The target was an EthD domain-containing protein.

Target sequence: MASAVVPSNVKQPVRITFFMKKKNNLSHEEFHKYWSEEHSKIFLSVPIVRRNIIRYSQFHSDNSIDLTKFGVGMVGYDGGATMWANNMDELLAVFIDQDYLRTVVLDEEKFFNRTEVVAMFGWDEDKWENVNAS

Starting minibinder sequence: MDLKELVEEAAELYLSMKFGVGYPYSPTIEELEELAKLLQKIMKKARKGKLDKEEIEKFFEKLAEVAKNVEERERKAEQ

The two are predicted to dock like this:
């Protein structure tokens, strides 16, 4: 069986994570529940999202965990929304899509503060996975 | 700056306005829709190798207009 050589920059999906802070009028519990149960359905209902996003995940911050006493800085965000696409053009097409703006972005105004969003853009390199872990 | 670089800058500035990263403004959905329509036209032609200077200039004129309106709304809200 021929093993594939993994080229450094060829055929790698691109990834973006948006880190968000909840709106002040929501509790942490309200933010995480709405984002997980309602917003995710709205996001995945948009046709261009289904065509262009190859993976979507939500990183929910556990604000009870504080590592600063061990010298580790905490980023101070309530969640990270991660999207993967095959290339930047297909990702950009989502963010300029009219249906996306009218459904997803309109819904975002209900639970997080858009002006405090920061992003990390790049690609993944998978180095190992324990397929036997349970 | 050549037209191709301006298209890339247009996309970056749109994303900065939409997500607010490094930009203290929060455009309305309507303002974002207007910018997105202009950018979509530019990007569709760019994928076919067609760069239209007038469309690119129109986008940047609209971007400046939206940025001015957002800044004014934020200034009033902070008073």
């Amino acid at each position: 069986m021929a093993s594939a050589v993994v080229p450094s920059n060829v055929k790698q999906p691109v990834r973006i994570t948006f880190f968000m802070k909840k709106k002040n009028n929501l509790s942490h519990e309200e933010f995480h529940k709405y984002w997980s149960e309602e917003h995710s359905k709205i996001f995945l209902s948009v046709p261009i999202v289904r065509r262009n996003i190859i993976r979507y995940s939500q990183f929910h911050s556990d604000n009870s965990i504080d590592l600063t006493k061990f010298g580790v800085g905490m980023v101070g965000y309530d969640g990270g929304a991660t999207m993967w696409a095959n290339n930047m053009d297909e990702l950009l097409a989502v963010f300029i899509d009219q249906d996306y703006l009218r459904t997803v972005v309109l819904d975002e105004e209900k639970f997080f503060n858009r002006t405090e969003v920061v992003a990390m853009f790049g690609w993944d390199e998978d180095k190992w996975e324990n397929v036997n872990a349970s | 700056m050549d037209l191709k670089e301006l298209v890339e800058e247009a996309a970056e500035l749109y994303l900065s306005m939409k997500f607010g990263v490094g930009y203290p403004y929060s455009p309305t959905i309507e303002e974002l829709e207007e910018l997105a329509k202009l950018l979509q036209k530019i990007m569709k032609k760019a994928r076919k190798g067609k760069l239209d200077k007038e469309e690119i200039e129109k986008f940047f004129e609209k971007l400046a207009e939206v940025a001015k309106n957002v800044e004014e709304r934020e200034r009033k809200a902070e008073q």

All structures and effects were computed rather than measured, with each effect derived by comparing predicted interfaces.

The first step applied p.Glu30Leu and p.Leu39Gln to helix 2 of the starting binder, the initial parent. In this variant, predicted binding was far weaker than in the parent. Binder Glu30 had formed a salt bridge with target Arg102, and binder Leu39 had grazed target Ile96. The variant could not be placed reliably on the target, so its contacts were unknown. Neither edit was kept.

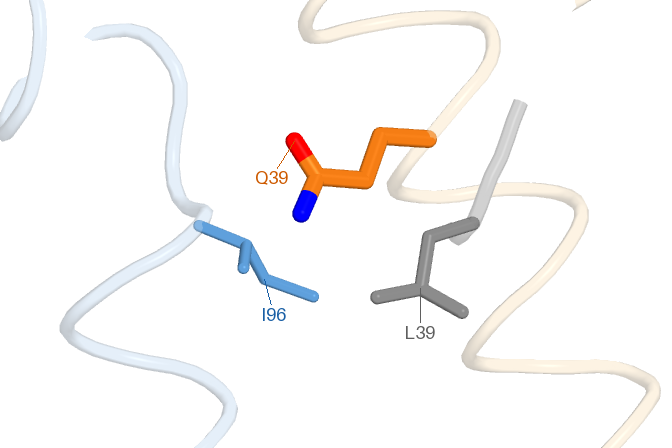
Binder edit p.Leu39Gln beside target Ile96, with the old side chain in gray, the new one in orange and the target in blue. Here and below, any dashes link polar atoms that lie close in one sampled model; the discussion ignores those that don't recur across predictions.

Step 2 combined p.Tyr14Trp and p.Phe19Ala in helix 1. Compared with the parent, the pair was predicted to reduce affinity. Binder Tyr14 had hydrogen-bonded to the backbone of target Phe95 and rested against Ile96, while binder Phe19 had met target Phe18 and Phe95. No dependable pose emerged, but enlarging one ring and removing the other may have spoiled the fit to this hydrophobic patch. The parent was retained.

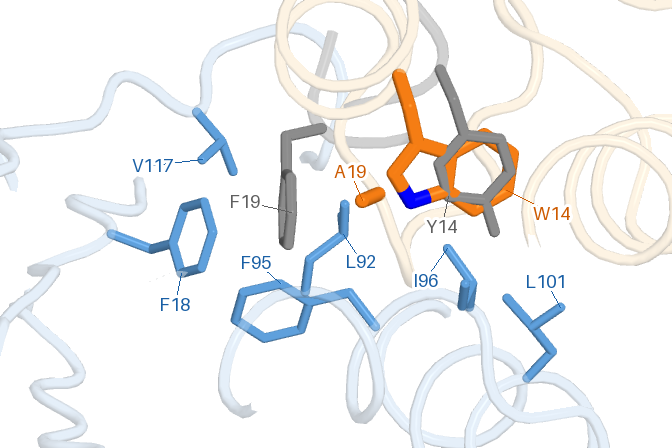
Binder edits p.Tyr14Trp and p.Phe19Ala, with target residues including Phe18, Phe95 and Ile96.

With p.Ala11Tyr in helix 1 and p.Ile29Tyr in helix 2, made in step 3, binding was expected to be poorer. Binder Ala11 had lain at the edge of target Leu92, and binder Ile29 had nestled against target Val105, Leu106 and Glu109. Tyrosine may have been too bulky at either site, although the pose was too uncertain to show this. Both edits were dropped.

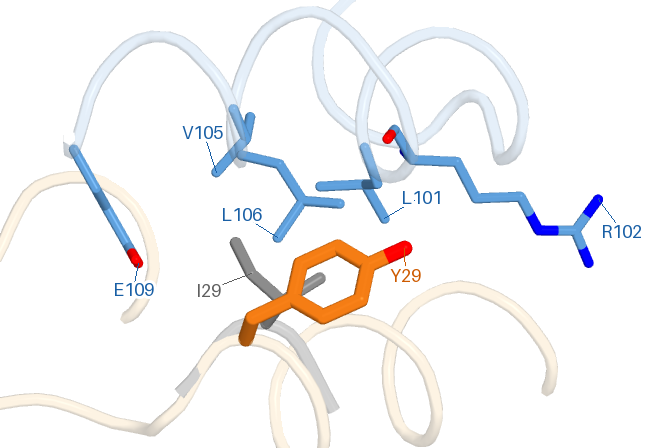
Binder edit p.Ile29Tyr near target Val105, Leu106 and Glu109.

Step 4 introduced p.Phe19Tyr in helix 1 and p.Tyr25Trp in the following loop. Their predicted effect on binding was a large reduction. In the parent, binder Phe19 lay against target Phe18 and Phe95, whereas binder Tyr25 only brushed target Thr115. Without a trustworthy pose, the loss could not be traced to either the added hydroxyl or the larger loop residue. The parent stood.

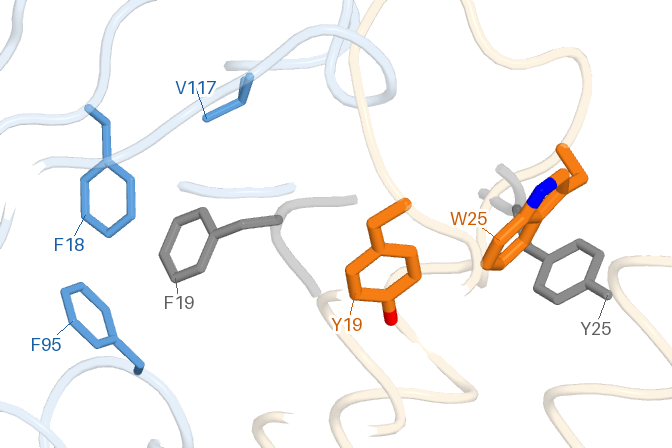
Binder edits p.Phe19Tyr and p.Tyr25Trp, laid onto the parent's pose, with target Phe18, Phe95 and Val117.

The step 5 variant, carrying p.Lys18Leu and p.Phe19Tyr in helix 1, was predicted to gain greatly in affinity. Binder Lys18 had leaned on target Phe95; leucine kept that contact, reached target Val105 and hydrogen-bonded through its backbone to target Arg114. Binder Tyr19 left target Phe95 but stayed on Phe18, added Arg114 and Val117, and both contacted and hydrogen-bonded to Glu108. Elsewhere, binder Tyr14 settled against target Phe95, while binder Ser26 and Ile29 lost their links to target Arg114 and Glu109, respectively. An uncharged leucine plausibly suited this nonpolar surface better than lysine. Since p.Phe19Tyr had also featured in step 4, the accompanying edit evidently mattered. This variant became the parent.

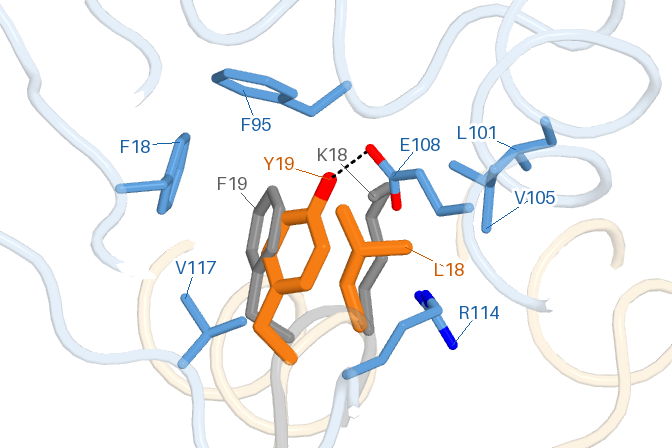
Binder edits p.Lys18Leu and p.Phe19Tyr among target Phe18, Phe95, Val105, Glu108 and Arg114.

Following p.Tyr19Arg and the loop edit p.Val21Ala in step 6, the modelled complex showed impaired binding. Binder Arg19 hydrogen-bonded to the backbone of target Val117, but lacked the tyrosine's broad packing and its bond to target Glu108. Binder residue 21 merely traded a marginal contact with target Val117 for one with Arg114. Loss of the ring therefore seemed the likelier cause, and neither edit was kept.

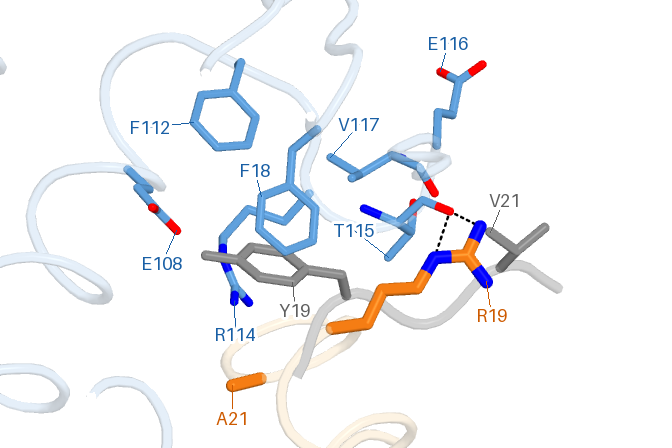
Binder edits p.Tyr19Arg and p.Val21Ala with target Phe18, Glu108, Arg114 and Val117.

Step 7 paired the reversion p.Tyr19Phe with p.Glu33Thr in helix 2. In this variant, the computed association was much weaker than in the parent. Binder Phe19 returned to target Phe18 and Phe95, giving up Glu108, Arg114 and Val117. Binder Glu33 had lain along target Gln98, Leu101 and Arg102, forming a salt bridge with the arginine, whereas the shorter threonine offered only a hydrogen bond from its backbone to Gln98. Binder Leu32 also lost target Leu101. Either edit could have contributed, and both were discarded.

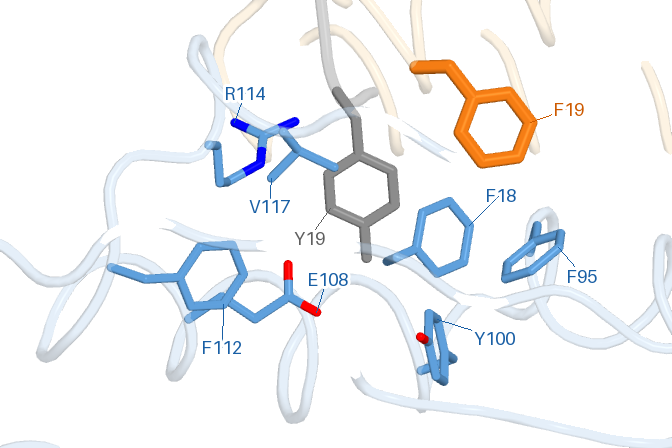
Binder edit p.Tyr19Phe with target Phe18, Phe95, Glu108 and Arg114.

In step 8, p.Ala46Met and p.Arg47Val in helix 2 were predicted to roughly preserve the parent's affinity. Binder Ala46 had just reached target Ala4, and neither binder Arg47 nor the new side chains engaged the target consistently, which suggested a peripheral site. Binder Leu18 lost its packing against target Phe95, and binder Gln40 its hydrogen bond to the backbone of target Ile96, at no evident cost. The parent was unchanged.

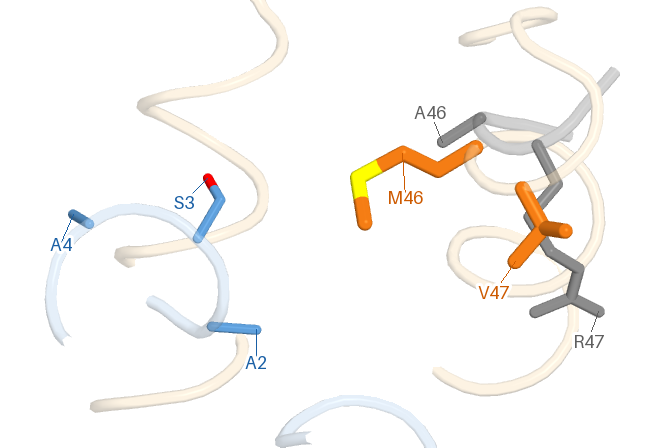
Binder edits p.Ala46Met and p.Arg47Val near target Ala2, Ser3 and Ala4.

When p.Ala11Val and p.Glu33Gln were made in step 9, binding was expected to be better. Binder Val11 sat against target Leu92, which alanine had scarcely reached. Binder Gln33 remained on target Gln98 and Leu101 and hydrogen-bonded to Gln98 through both side chain and backbone. The salt bridges from binder positions 30 and 33 to target Arg102 disappeared, as did the contact of binder Leu15 with target Leu92. The added nonpolar bulk, the new hydrogen bonds or both apparently outweighed these losses. The two edits were carried forward.

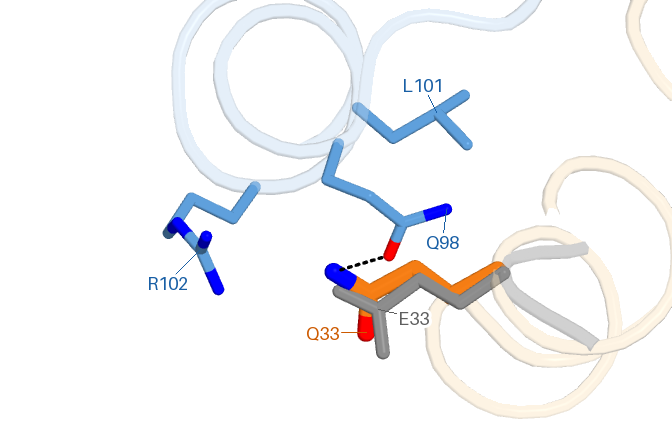
Binder edit p.Glu33Gln with target Gln98, Leu101 and Arg102.

Step 10 introduced p.Tyr14Trp and p.Gln33Asp. Judged against the new parent, their computed effect on binding was a severe reduction. Binder Tyr14 had engaged target Phe95 and Ile96, and binder Gln33 had engaged target Gln98 and Leu101; the variant had no reliable placement. Tryptophan lacks the tyrosine hydroxyl, and aspartate is shorter than glutamine and charged, so either might have disrupted hydrogen bonding. Neither was retained.

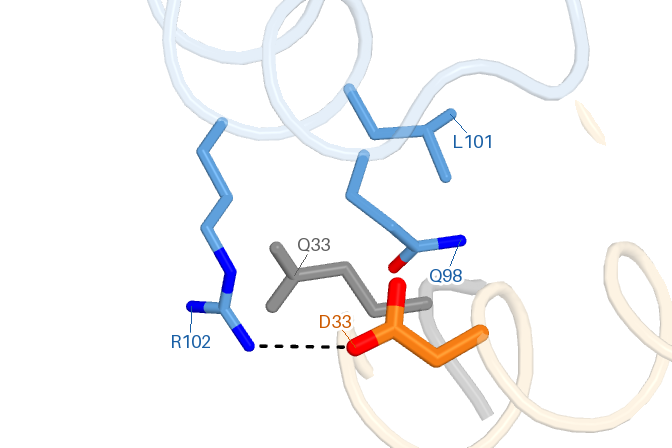
Binder edit p.Gln33Asp with target Gln98, Leu101 and Arg102.

The step 11 variant, with p.Pro24Thr in the loop and p.Ala67Arg in helix 3, was predicted to gain affinity. Binder residue 24 only skimmed target Thr115 before and after, and binder residue 67 made no stable contact, so direct contacts did not explain the gain. Elsewhere, binder Leu15 regained target Leu92, and binder Ser26 its hydrogen bond to target Arg114. Binder Val7 lost target Val5, and binder Tyr19 its hydrogen bond to target Glu108. A subtle adjustment of the loop was one possible cause. The variant became the parent.

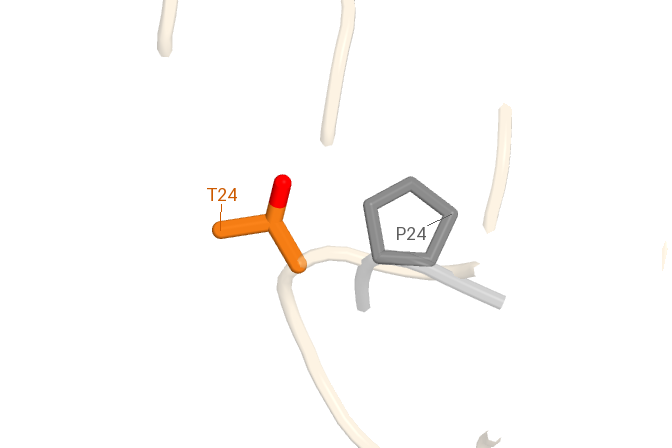
Binder edit p.Pro24Thr, with no target residue close enough to be drawn.

Following p.Glu30Asp and p.Lys37Arg in helix 2 at step 12, the modelled complex showed essentially unchanged binding. Binder Asp30 formed a salt bridge with target Arg102, which the glutamate no longer engaged, and binder Gln33 added hydrogen bonds to that arginine and the backbone of target Gln98. Binder Arg37, however, largely lost the lysine's contact with target Gln98. These changes may have cancelled out or mattered little, and the edits were not adopted.

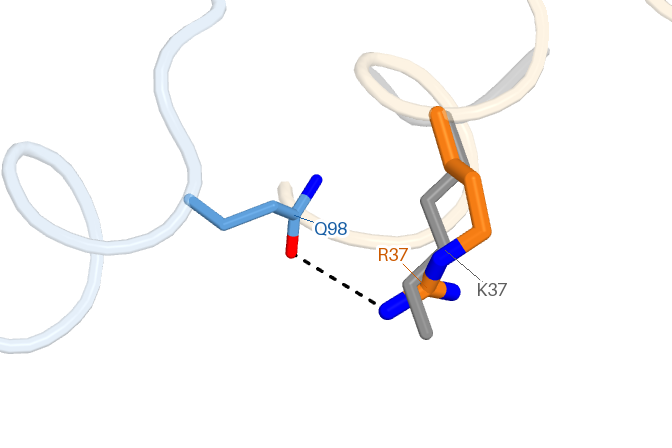
Binder edit p.Lys37Arg beside target Gln98.

Step 13 combined p.Ile29Val with p.Glu30Asp. In this variant, predicted binding was about as strong as in the parent. Binder Val29 kept the isoleucine's contacts with target Val105 and Leu106 and added Leu101 and Arg102. Binder Asp30 again paired with target Arg102 without a net benefit, suggesting that this salt bridge was worth little. The parent was kept.

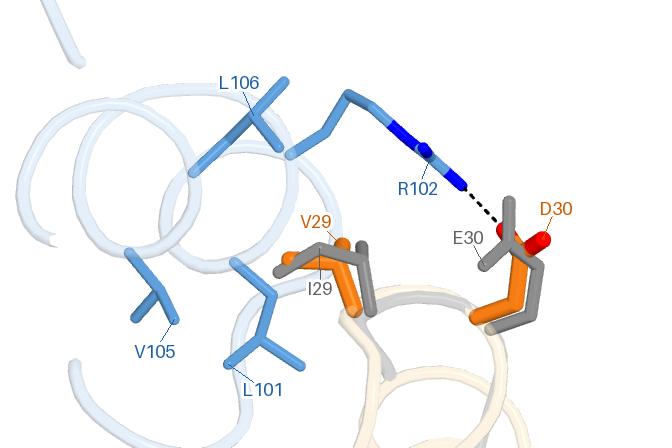
Binder edits p.Ile29Val and p.Glu30Asp with target Leu101, Arg102, Val105 and Leu106.

In step 14, p.Ile29Ala and p.Leu32Lys in helix 2 were predicted to reduce affinity sharply. Binder Ala29 lost target Val105 and hardly reached Leu106. Binder Lys32 exchanged the leucine's packing against target Leu101 for a salt bridge with target Glu109, but also came near the positive charge of target Arg114. Binder Leu15, Leu18 and Tyr19 lost some packing too. Reduced hydrophobic contact and charge repulsion probably outweighed the new ion pair, and both edits were dropped.

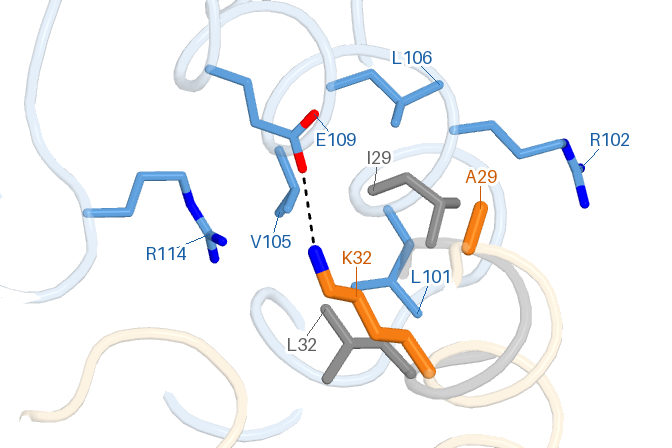
Binder edits p.Ile29Ala and p.Leu32Lys with target Leu101, Val105, Leu106, Glu109 and Arg114.

With p.Tyr19Pro and p.Leu32Tyr in step 15, binding was expected to be far poorer. Binder Tyr19 had fitted against target Phe18, Phe112, Arg114 and Val117, whereas proline made only a hydrogen bond from its backbone to Arg114. Binder Tyr32 contacted target Leu101, as leucine had. The binder loop gained some contacts and lost another, and binder Ile29 parted from target Val105. Replacing the aromatic ring with a residue that tends to distort helices was a plausible cause, though it was not tested alone. The parent remained.

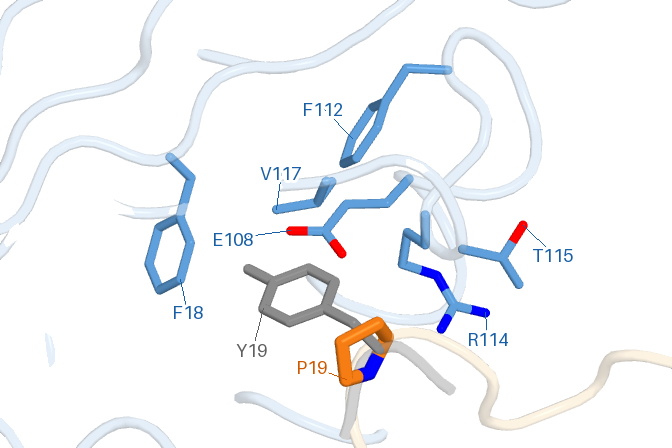
Binder edit p.Tyr19Pro with target Phe18, Phe112, Arg114 and Val117.

Step 16 introduced p.Tyr14Gln and p.Tyr19Val. Their predicted effect on binding was a large reduction. Binder Gln14 lost the tyrosine's packing and its hydrogen bond to the backbone of target Phe95, only grazing target Leu92, Ala93 and Ile96. Binder Val19 retained just a faint contact with target Phe18. The binder shifted, and its Val11, Leu15 and Leu18 also lost interactions, consistent with the tyrosines having anchored helix 1. Neither edit was kept.

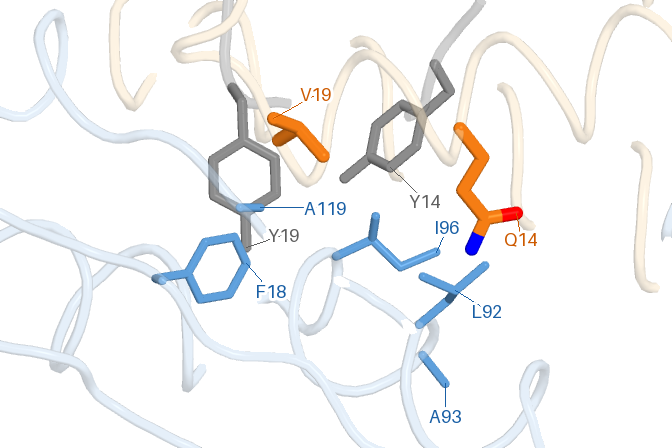
Binder edits p.Tyr14Gln and p.Tyr19Val, with the parent laid onto the new pose, near target Phe18, Leu92, Ala93 and Ile96.

The step 17 variant, bearing p.Ile29Val and p.Arg47Lys, was predicted to keep approximately the parent's affinity. Binder Val29 stayed on target Leu106 and exchanged Val105 for Leu101 and Arg102. Binder residue 47 remained at the fringe, skimming target Ala2, Ser3 and Val5 as arginine and target Met1, Ala2 and Asp89 as lysine. Both conservative edits appeared to be tolerated, but neither was adopted.

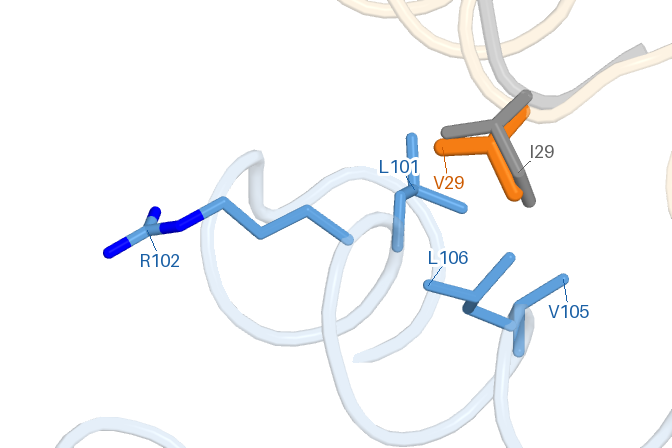
Binder edit p.Ile29Val with target Leu101, Arg102, Val105 and Leu106.

The best design overall was the step 11 variant, which carried p.Ala11Val, p.Lys18Leu, p.Phe19Tyr, p.Pro24Thr, p.Glu33Gln and p.Ala67Arg. Its interface was modelled with confidence, and its predicted binding was far better than that of the starting design.

Final sequence: MDLKELVEEAVELYLSMLYGVGYTYSPTIEELQELAKLLQKIMKKARKGKLDKEEIEKFFEKLAEVRKNVEERERKAEQ

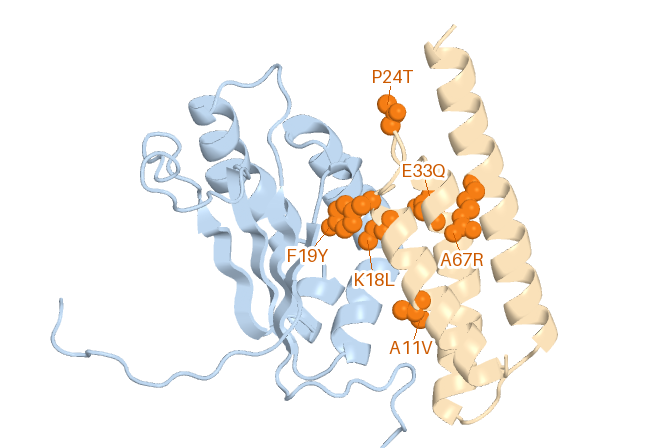
The whole final complex, with the target in pale blue, the binder in pale orange and side chains that differ from the start as orange spheres.

Overall, the predictions favored a hydrophobic binder face supported by hydrogen bonds, although the paired edits left individual contributions uncertain. On helix 1, they favored aliphatic Val11, Leu15 and Leu18 over the patch around target Leu92 and Phe95. They also favored tyrosine at binder position 14, against target Phe95 and Ile96, and, alongside binder Leu18, at position 19, against target Phe18, Phe112, Arg114 and Val117. On helix 2, they favored isoleucine or valine at position 29 near target Leu106, leucine at 32 on target Leu101, and glutamine at 33 for hydrogen bonding to target Gln98. Binder Ala36, Gln40 and Met43 also covered target Ile96 but were never varied. Salt bridges to target Arg102 appeared dispensable, and binder positions 46 and 47 tolerated change. The predictions disfavored binders that replaced Tyr14 or Tyr19, put alanine or tyrosine at position 29, shortened residue 33, or placed a positive charge at position 32 beside target Arg114.